# Shaping a nanobody to a tetratricopeptide repeat protein

A glutamate stands on a helix of our target, a tetratricopeptide repeat protein from Pseudomonadota, with a stretch of leucines and prolines nearby. Facing it is a 126-residue nanobody. Every structure and binding effect we discuss is a computational prediction, never a measurement.

Target sequence: MTQGKIADILQARGQLEEALRIRTEELPVYERLGDVRSKAVTQGKIADILQARGQLEEALRIRTEEELPVYERLGDVRELLVCRAKIALNLLARKAPDDRQPANILLCLALAEAQRLGLPEAGQIAQILNHFEMDCGGAPLQPSGTANADQ

Starting nanobody: QVQLQESGGGLVMTGGSLRLSCAVSGRNVVLFLMAWFRQAPGKEREFVSGMNVLTGRTYSADSVKDRFTISRDKTKNTVYLQMNSLKPEDTAVYYCAASVRSVAYGYDSAGAYDYWGQGTQVTVSS

The two are predicted to dock like this:
């Protein structure tokens, strides 16, 4: 069993400090190997742990500054939509009223992309929107096959 | 789509202060990065200060980091640049910029920004 799979199990069991230690020890390995994708994925898992521990600002910093830019550069559409949904949940966990609108927008963007690609994340994102009593304004988001003139 | 409108520029004496404002309007987008750039006559547009809009983390060019402060008022949807201890070399047109891309490589590059204001003139006299 790899250390990453051990950390996944520990995190699921609520052993967050040990999972965090393992994940943090993985980062230098990926950095030395130049594996920017695995480093970003590991950063996202660290952010999940930090958020579960209540460290919402550091989790948000990692997702927006360390994780999402890599997926944008690599053009990884699936990781992008997942990361946007996680940023939205991170914002909602802060419970600041001003965070609700950006969280709603990010969830709707992620939903539209997951639906366009036929991904199971669409159902999960829809459940999140329903839980927070959000919708996507009733209008469909701009599909990828249509010129996006709306700013 | 996002519209940015700067205000607060003007003429000020060396050692004085100004506060620039950038009113942000738009819908259906989340801004991740906002910044101030400046351009003096005959020079390249240069990064002054920026912020990760979601976390509030700020970045500043070394030449201004002890004198200029970027901030945001979420309730007014406005970004500010407080400029203290102004010098003649701070004379420039100041531009507000914003990006829907995450805080990423090249935040101090104009190419990282999707939206720009029209600019406001700051003139610092001796």
């Amino acid at each position: 069993m790899t250390q990453g799979k051990i950390a996944d199990i520990l995190q699921a069991r609520g052993q967050l400090e040990e999972a965090l230690r393992i994940r943090t020890e993985e980062l230098p390995v990926y950095e030395r190997l130049g594996d920017v994708r695995s480093k970003a994925v590991t950063q996202g898992k660290i952010a999940d742990i930090l958020q579960a521990r209540g460290q919402l600002e550091e989790a948000l910093r990692i997702r927006t500054e360390e994780e999402l830019p890599v997926y944008e550069r690599l053009g990884d559409v699936r990781e992008l939509l997942v990361c946007r949904a996680k940023i939205a949940l991170n914002l909602l966990a802060r419970k600041a009223p001003d965070d609700r609108q950006p969280a709603n927008i990010l969830l709707c963007l992620a939903l539209a992309e997951a639906q366009r690609l036929g991904l199971p994340e669409a159902g999960q994102i829809a459940q999140i929107l329903n839980h927070f009593e959000m919708d996507c304004g009733g209008a469909p988001l701009q599909p990828s096959g249509t010129a996006n003139a709306d700013q | 789509q996002v519209q940015l409108q700067e205000s607060g520029g003007g003429l000020v004496m060396t050692g004085g202060s100004l506060r620039l404002s950038c009113a942000v309007s738009g819908r259906n987008v989340v801004l991740f990065l906002m910044a101030w750039f400046r351009q003096a006559p005959g020079k390249e547009r240069e990064f002054v200060s920026g912020m990760n809009v979601l976390t509030g983390r700020t970045y500043s060019a070394d030449s201004v980091k002890d004198r200029f402060t970027i901030s945001r008022d979420k309730t007014k949807n406005t970004v500010y640049l407080q400029m203290n201890s102004l010098k003649p070399e701070d004379t420039a047109v100041y531009y507000c910029a914003a990006s829907v891309r995450s805080v990423a490589y090249g935040y101090d590059s104009a190419g990282a920004y999707d939206y720009w204001g029209q600019g406001t003139q700051v003139t610092v006299s001796s």

We number sequentially along each chain, without an antibody scheme. Mutated residues always belong to the nanobody, and their contact partners to the target. Each candidate is built on the baseline, the best design so far.

## 1. Phe32, Val103, Tyr105 and Tyr115

We begin with Phe32→Leu/Val103→Ser/Tyr105→Arg/Tyr115→Arg. In CDR1, Phe32 rests against the target's Thr64, Leu68 and Leu106. In CDR3, Val103 grazes Thr64, Glu65 and Pro69, Tyr105 hydrogen-bonds to Arg73, and Tyr115 has no lasting contact.

On predicted binding, the advantage goes to the baseline, by a wide margin. Leu32 only brushes Leu68, Ser103 skims Pro69, and neither new arginine engages. The nanobody shifts, losing its salt bridge to Glu65 and backbone hydrogen bond to Glu72. Losing the aromatic packing plausibly contributes.

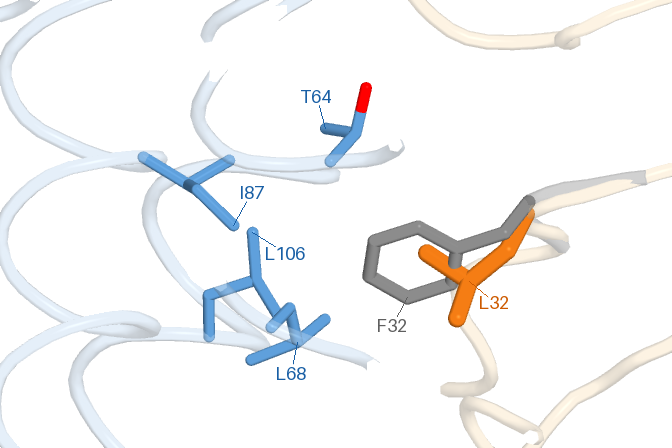
Phe32→Leu beside Thr64, Leu68, Ile87 and Leu106, with the old side chain gray, the new one orange and target residues blue. Dashes in these pictures mark polar contacts in a single prediction; some don't hold up in repeat predictions, and the text doesn't count them.

## 2. Thr55 and Ala104

Next comes Thr55→Phe/Ala104→Phe. Thr55, in CDR2, lies against the target's Leu60 and Arg61, while Ala104 meets Pro69.

This binder is predicted to be a much weaker hit than the baseline. No reliable placement emerges; perhaps one or both rings are too bulky.

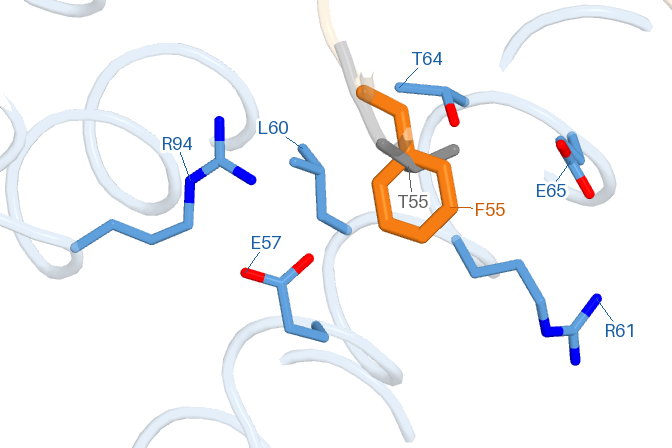
Thr55→Phe near the target's Leu60, Arg61 and Arg94.

## 3. Leu54 and Ser102

Consider Leu54→Val/Ser102→Asp. Leu54 touches the target's Leu91, and its backbone hydrogen-bonds to Arg94. Ser102 sits against Leu68 and Pro69, hydrogen-bonding to Glu72 through backbone and side chain.

The modelled association deteriorates sharply, and the binding geometry is uncertain. Aspartate could repel Glu72, and valine may fall short of Leu91.

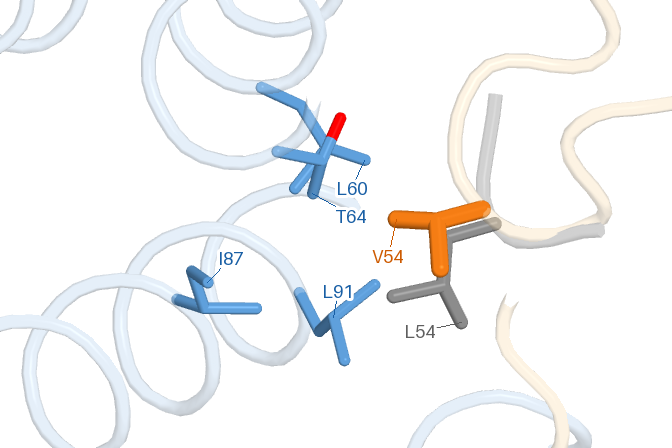
Leu54→Val, laid onto the baseline's pose, near the target's Leu60, Thr64, Ile87 and Leu91.

## 4. Tyr59 and Tyr105

Now take Tyr59→Glu/Tyr105→Phe. These tyrosines hydrogen-bond to the target's Glu65 and Arg73, respectively.

The computed binding outcome is a loss against the baseline. Neither replacement holds a contact, and a new hydrogen bond from the nanobody's Tyr107 to Glu65 apparently does not compensate.

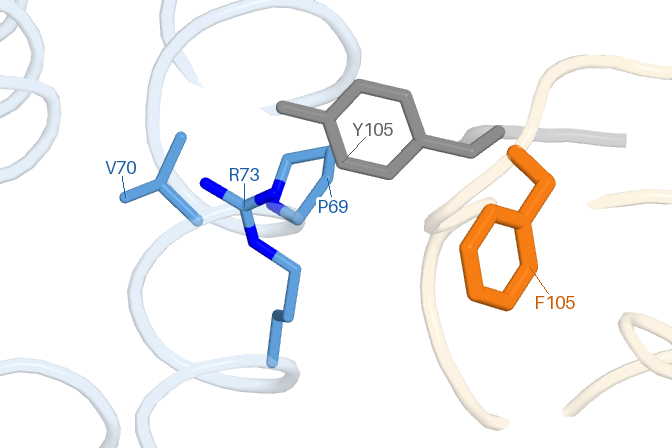
Tyr105→Phe beside the target's Pro69, Val70 and Arg73.

## 5. Thr55 and Tyr105

Thr55→Leu/Tyr105→Phe changes the residue against the target's Leu60 and Arg61, and removes the hydroxyl facing Arg73.

Once these mutations are introduced, the predicted interaction weakens. Leu55 keeps threonine's partners, while Phe105 lets go of Arg73. That may be the cost in this baseline, though neither mutation is tested alone.

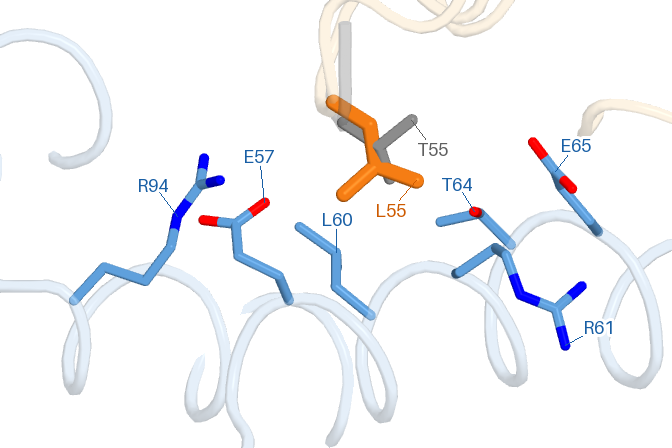
Thr55→Leu near the target's Leu60, Arg61 and Arg94.

## 6. Val30, Tyr59, Arg101 and Tyr115

Here we have Val30→Lys/Tyr59→Phe/Arg101→Lys/Tyr115→Asp. Val30 nestles against the target's Pro102, Ile105 and Leu106. Tyr59 bonds to Glu65, Arg101 grazes Glu72, and Tyr115 has no regular partner.

Predicted recognition of the target is far poorer, with no trustworthy arrangement. A charged lysine on Val30's hydrophobic patch is one suspect.

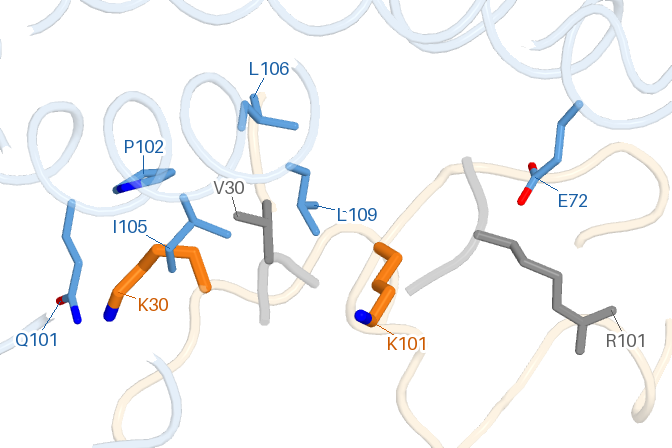
Val30→Lys and Arg101→Lys, with the target's Glu72, Pro102, Ile105 and Leu106.

## 7. Val100 and Val103

Val100→Thr/Val103→Ala alters CDR3. Val100 has no persistent contact, and Val103 skims the target's Thr64, Glu65 and Pro69.

On predicted binding, the advantage goes to the candidate, which becomes our baseline. Thr100 remains unengaged, Ala103 brushes Glu72, and the nanobody's Thr55 loses its packing against Arg61. These contacts do not explain the gain.

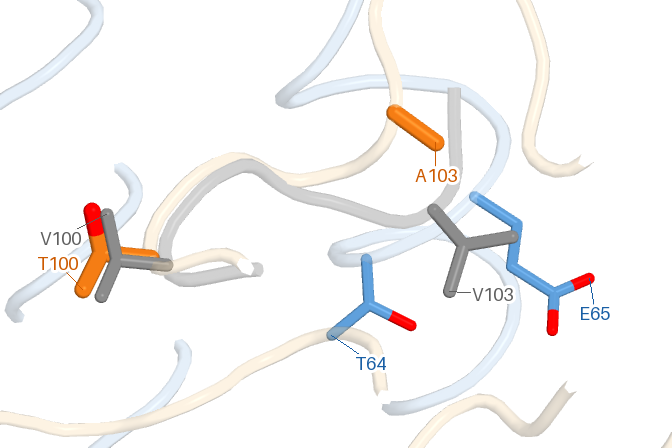
Val103→Ala and Val100→Thr, with the target's Thr64 and Glu65.

## 8. Val29 and Val30

In CDR1 we try Val29→Leu/Val30→Tyr. Val29 lightly touches the target's Ile105, and Val30 covers Pro102, Ile105 and Leu106.

We get a far weaker predicted hit than the baseline. Yet Tyr30 keeps those partners, and Leu29 adds a backbone hydrogen bond to Gln101. The contacts leave this result unexplained.

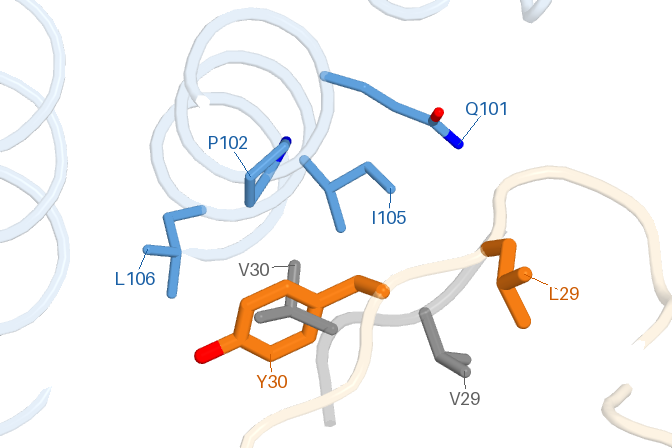
Val30→Tyr and Val29→Leu beside the target's Gln101, Pro102, Ile105 and Leu106.

## 9. Asn28, Leu54, Thr55 and Ser102

Next is Asn28→Tyr/Leu54→Ile/Thr55→Lys/Ser102→Asn. Asn28 grazes the target's Ile105 and Leu141, Leu54's backbone bonds to Arg94, Thr55 meets Leu60, and Ser102 fits against Leu68, Pro69 and Glu72.

The computed association deteriorates greatly, and no dependable placement appears. Crowding at position 102 is possible, but we cannot separate the mutations.

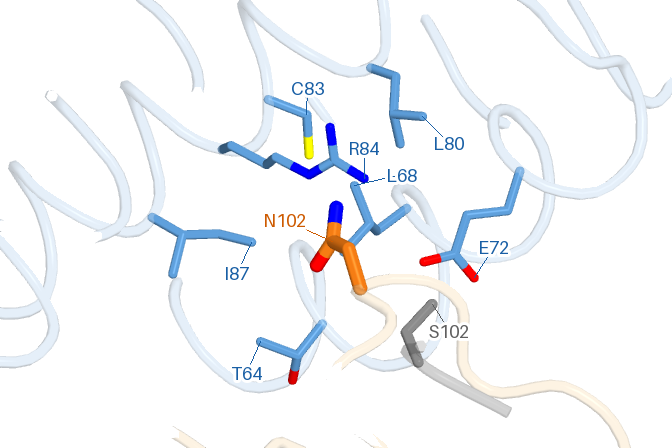
Ser102→Asn, laid onto the baseline's pose, near the target's Leu68, Glu72 and Ile87.

## 10. Asn28, Val29, Asn52 and Arg101

Now consider Asn28→Thr/Val29→Phe/Asn52→Tyr/Arg101→Gly. Asn28 and Val29 skim the target's Ile105, Asn52 hydrogen-bonds to Thr64 and Glu65, and Arg101 brushes Glu72.

The predicted outcome is a large loss relative to the baseline. With the geometry unresolved, we can only guess that the new rings fit badly or glycine loosens CDR3.

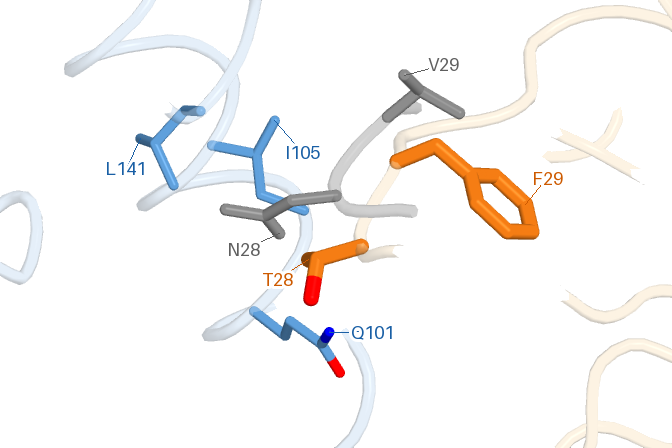
Asn28→Thr and Val29→Phe, laid onto the baseline's pose, beside the target's Gln101, Ile105 and Leu141.

## 11. Asn52

Asn52→Arg replaces the neutral CDR2 side chain that hydrogen-bonds to the target's Thr64 and Glu65.

Once it is introduced, the modelled interaction strengthens, and we carry it forward. Arg52 lies along Glu65 and forms a salt bridge. The nanobody's Leu54 regains Leu91, while Tyr59 gives up its hydrogen bond to Glu65. This mutation stands alone, so it earns the credit, probably through charge pairing.

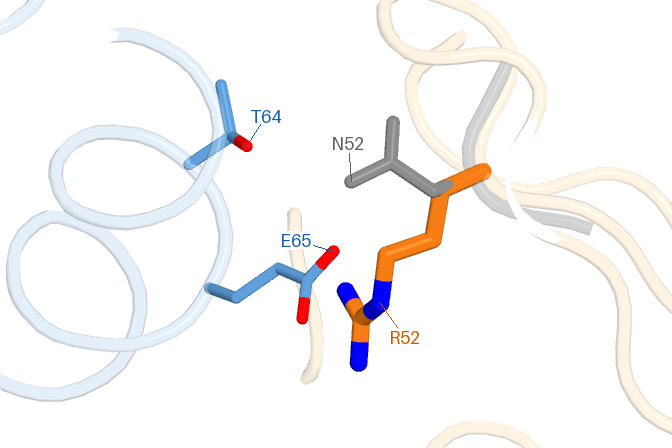
Asn52→Arg beside the target's Thr64 and Glu65.

## 12. Asn28, Ser102, Ala104 and Tyr105

We turn to Asn28→Thr/Ser102→Ala/Ala104→Gly/Tyr105→Asp. Asn28 grazes the target's Ile105 and Leu141, and Ser102 engages Leu68, Pro69 and Glu72. In this baseline, Ala104 and Tyr105 no longer hold any contact.

Predicted recognition is better, making this the new baseline. Thr28 keeps the same light touches, Gly104 skims Glu65 and Pro69, and Asp105 stays free. Ala102 lacks serine's hydroxyl but retains the packing and the backbone bond to Glu72, which Ala103's backbone now bonds to as well. Smaller side chains may let the loop settle closer, though the credit belongs to the set.

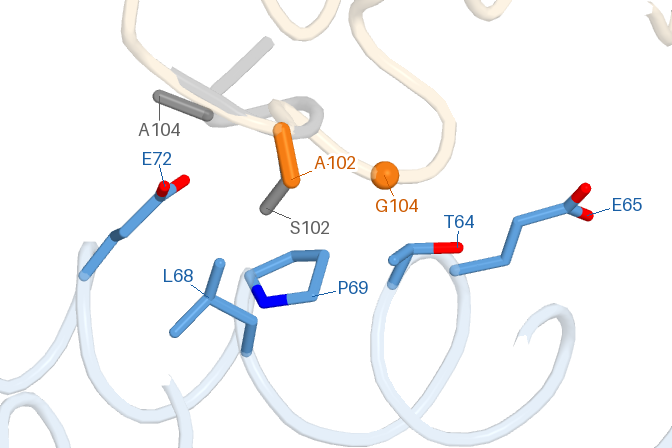
Ser102→Ala and Ala104→Gly beside the target's Glu65, Leu68, Pro69 and Glu72.

## 13. Arg57 and Tyr59

Arg57→Tyr/Tyr59→Phe changes CDR2, where Arg57 forms a salt bridge with the target's Glu65 and Tyr59 just reaches it.

The predicted binding advantage goes to the baseline. Neither ring maintains a contact, so the missing salt bridge is a likely cause.

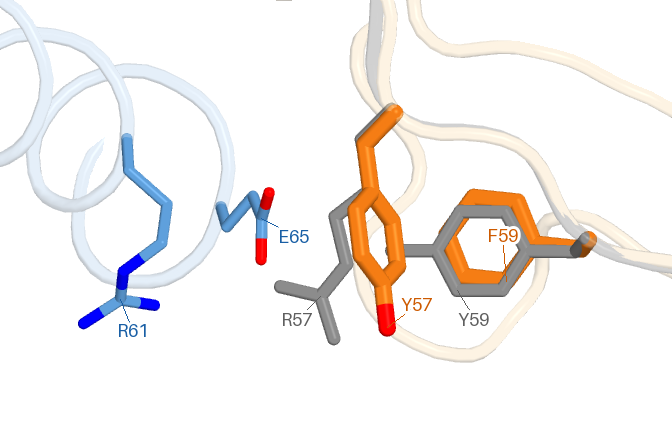
Arg57→Tyr and Tyr59→Phe near the target's Arg61 and Glu65.

## 14. Tyr59, Thr100, Ala102 and Gly104

Take Tyr59→Glu/Thr100→Glu/Ala102→Thr/Gly104→Pro. Tyr59 and Gly104 graze the target's Glu65, Thr100 brushes Glu72, and Ala102 sits against Leu68 and Pro69.

This binder is a weaker predicted hit than the baseline. Thr102 adds a side-chain hydrogen bond to Glu72 and Pro104 presses on Pro69 and Arg73, but the nanobody shifts. Glu59 disengages and Glu100 skims Glu72. Added bulk, or acid near acid, may outweigh the new contacts.

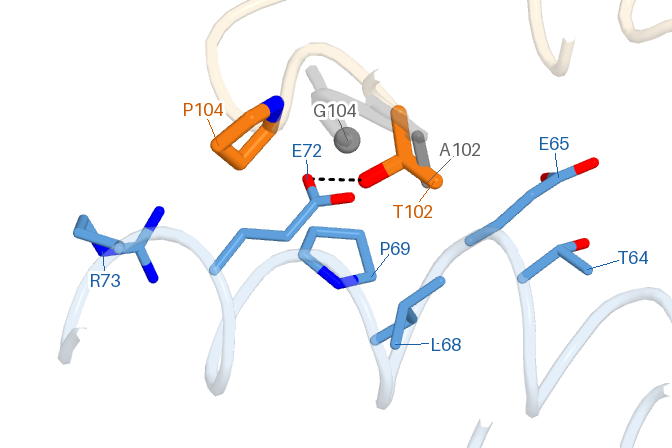
Ala102→Thr and Gly104→Pro beside the target's Leu68, Pro69, Glu72 and Arg73.

## 15. Arg101 and Ala102

In Arg101→Glu/Ala102→Thr, we change an arginine lying against the target's Glu72 and an alanine whose backbone bonds to it.

The computed association deteriorates. Thr102 again adds a hydrogen bond, and again the nanobody shifts. Glu101 puts negative charge beside Glu72, suggesting repulsion, although threonine's bulk could also matter.

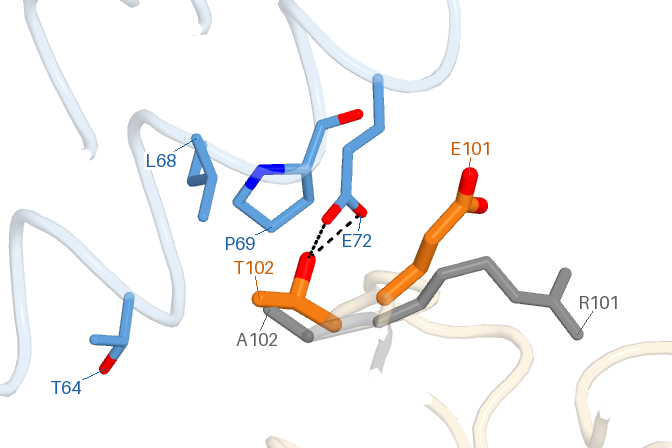
Ala102→Thr and Arg101→Glu beside the target's Leu68, Pro69 and Glu72.

## 16. Arg57

Arg57→Tyr, on its own, replaces an arginine that lies along the target's Glu65 and pairs with its charge.

The modelled binding outcome is a loss against the baseline. Tyr57 leans on Arg61 instead, which apparently cannot make up for the salt bridge.

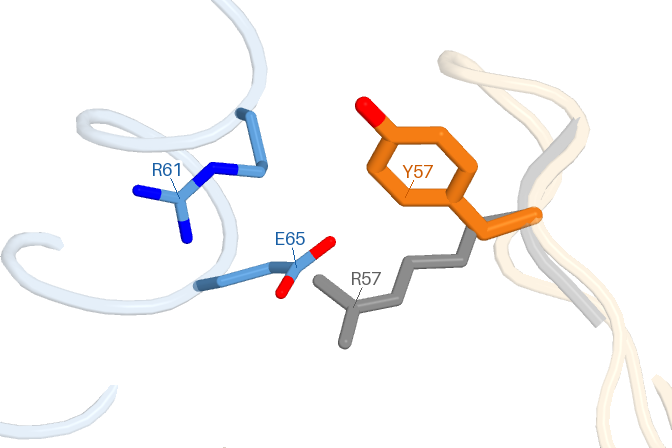
Arg57→Tyr near the target's Arg61 and Glu65.

## What this target wants

The best design is candidate 12, predicted to bind far better than the start, with a confidently modelled interface. It carries Asn28→Thr/Asn52→Arg/Val100→Thr/Ser102→Ala/Val103→Ala/Ala104→Gly/Tyr105→Asp.

Final nanobody: QVQLQESGGGLVMTGGSLRLSCAVSGRTVVLFLMAWFRQAPGKEREFVSGMRVLTGRTYSADSVKDRFTISRDKTKNTVYLQMNSLKPEDTAVYYCAASTRAAGDGYDSAGAYDYWGQGTQVTVSS

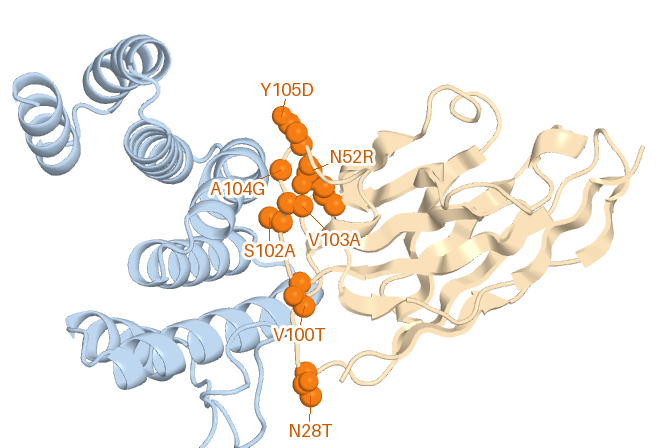
The final complex, target pale blue and nanobody pale orange, with side chains that differ from the start as orange spheres.

Most clearly, the predictions favor arginines at nanobody positions 52 and 57, paired with the target's Glu65; single mutations support each. Evidence elsewhere comes from combinations. It favors keeping Arg101 against Glu72, with small residues at 102 through 104, where the backbones of Ala102 and Ala103 bond to that glutamate.

The favored design also keeps its nonpolar packing: compact Val30 on the target's Pro102, Ile105 and Leu106, aromatic Phe32 on Thr64, Leu68, Ile87 and Leu106, Leu54 on Leu91, and Thr55 on Leu60.

The predictions argue against acidic side chains facing Glu65 or Glu72, larger residues at nanobody positions 29, 30, 102 and 104, and trading a salt bridge to Glu65 for aromatic packing.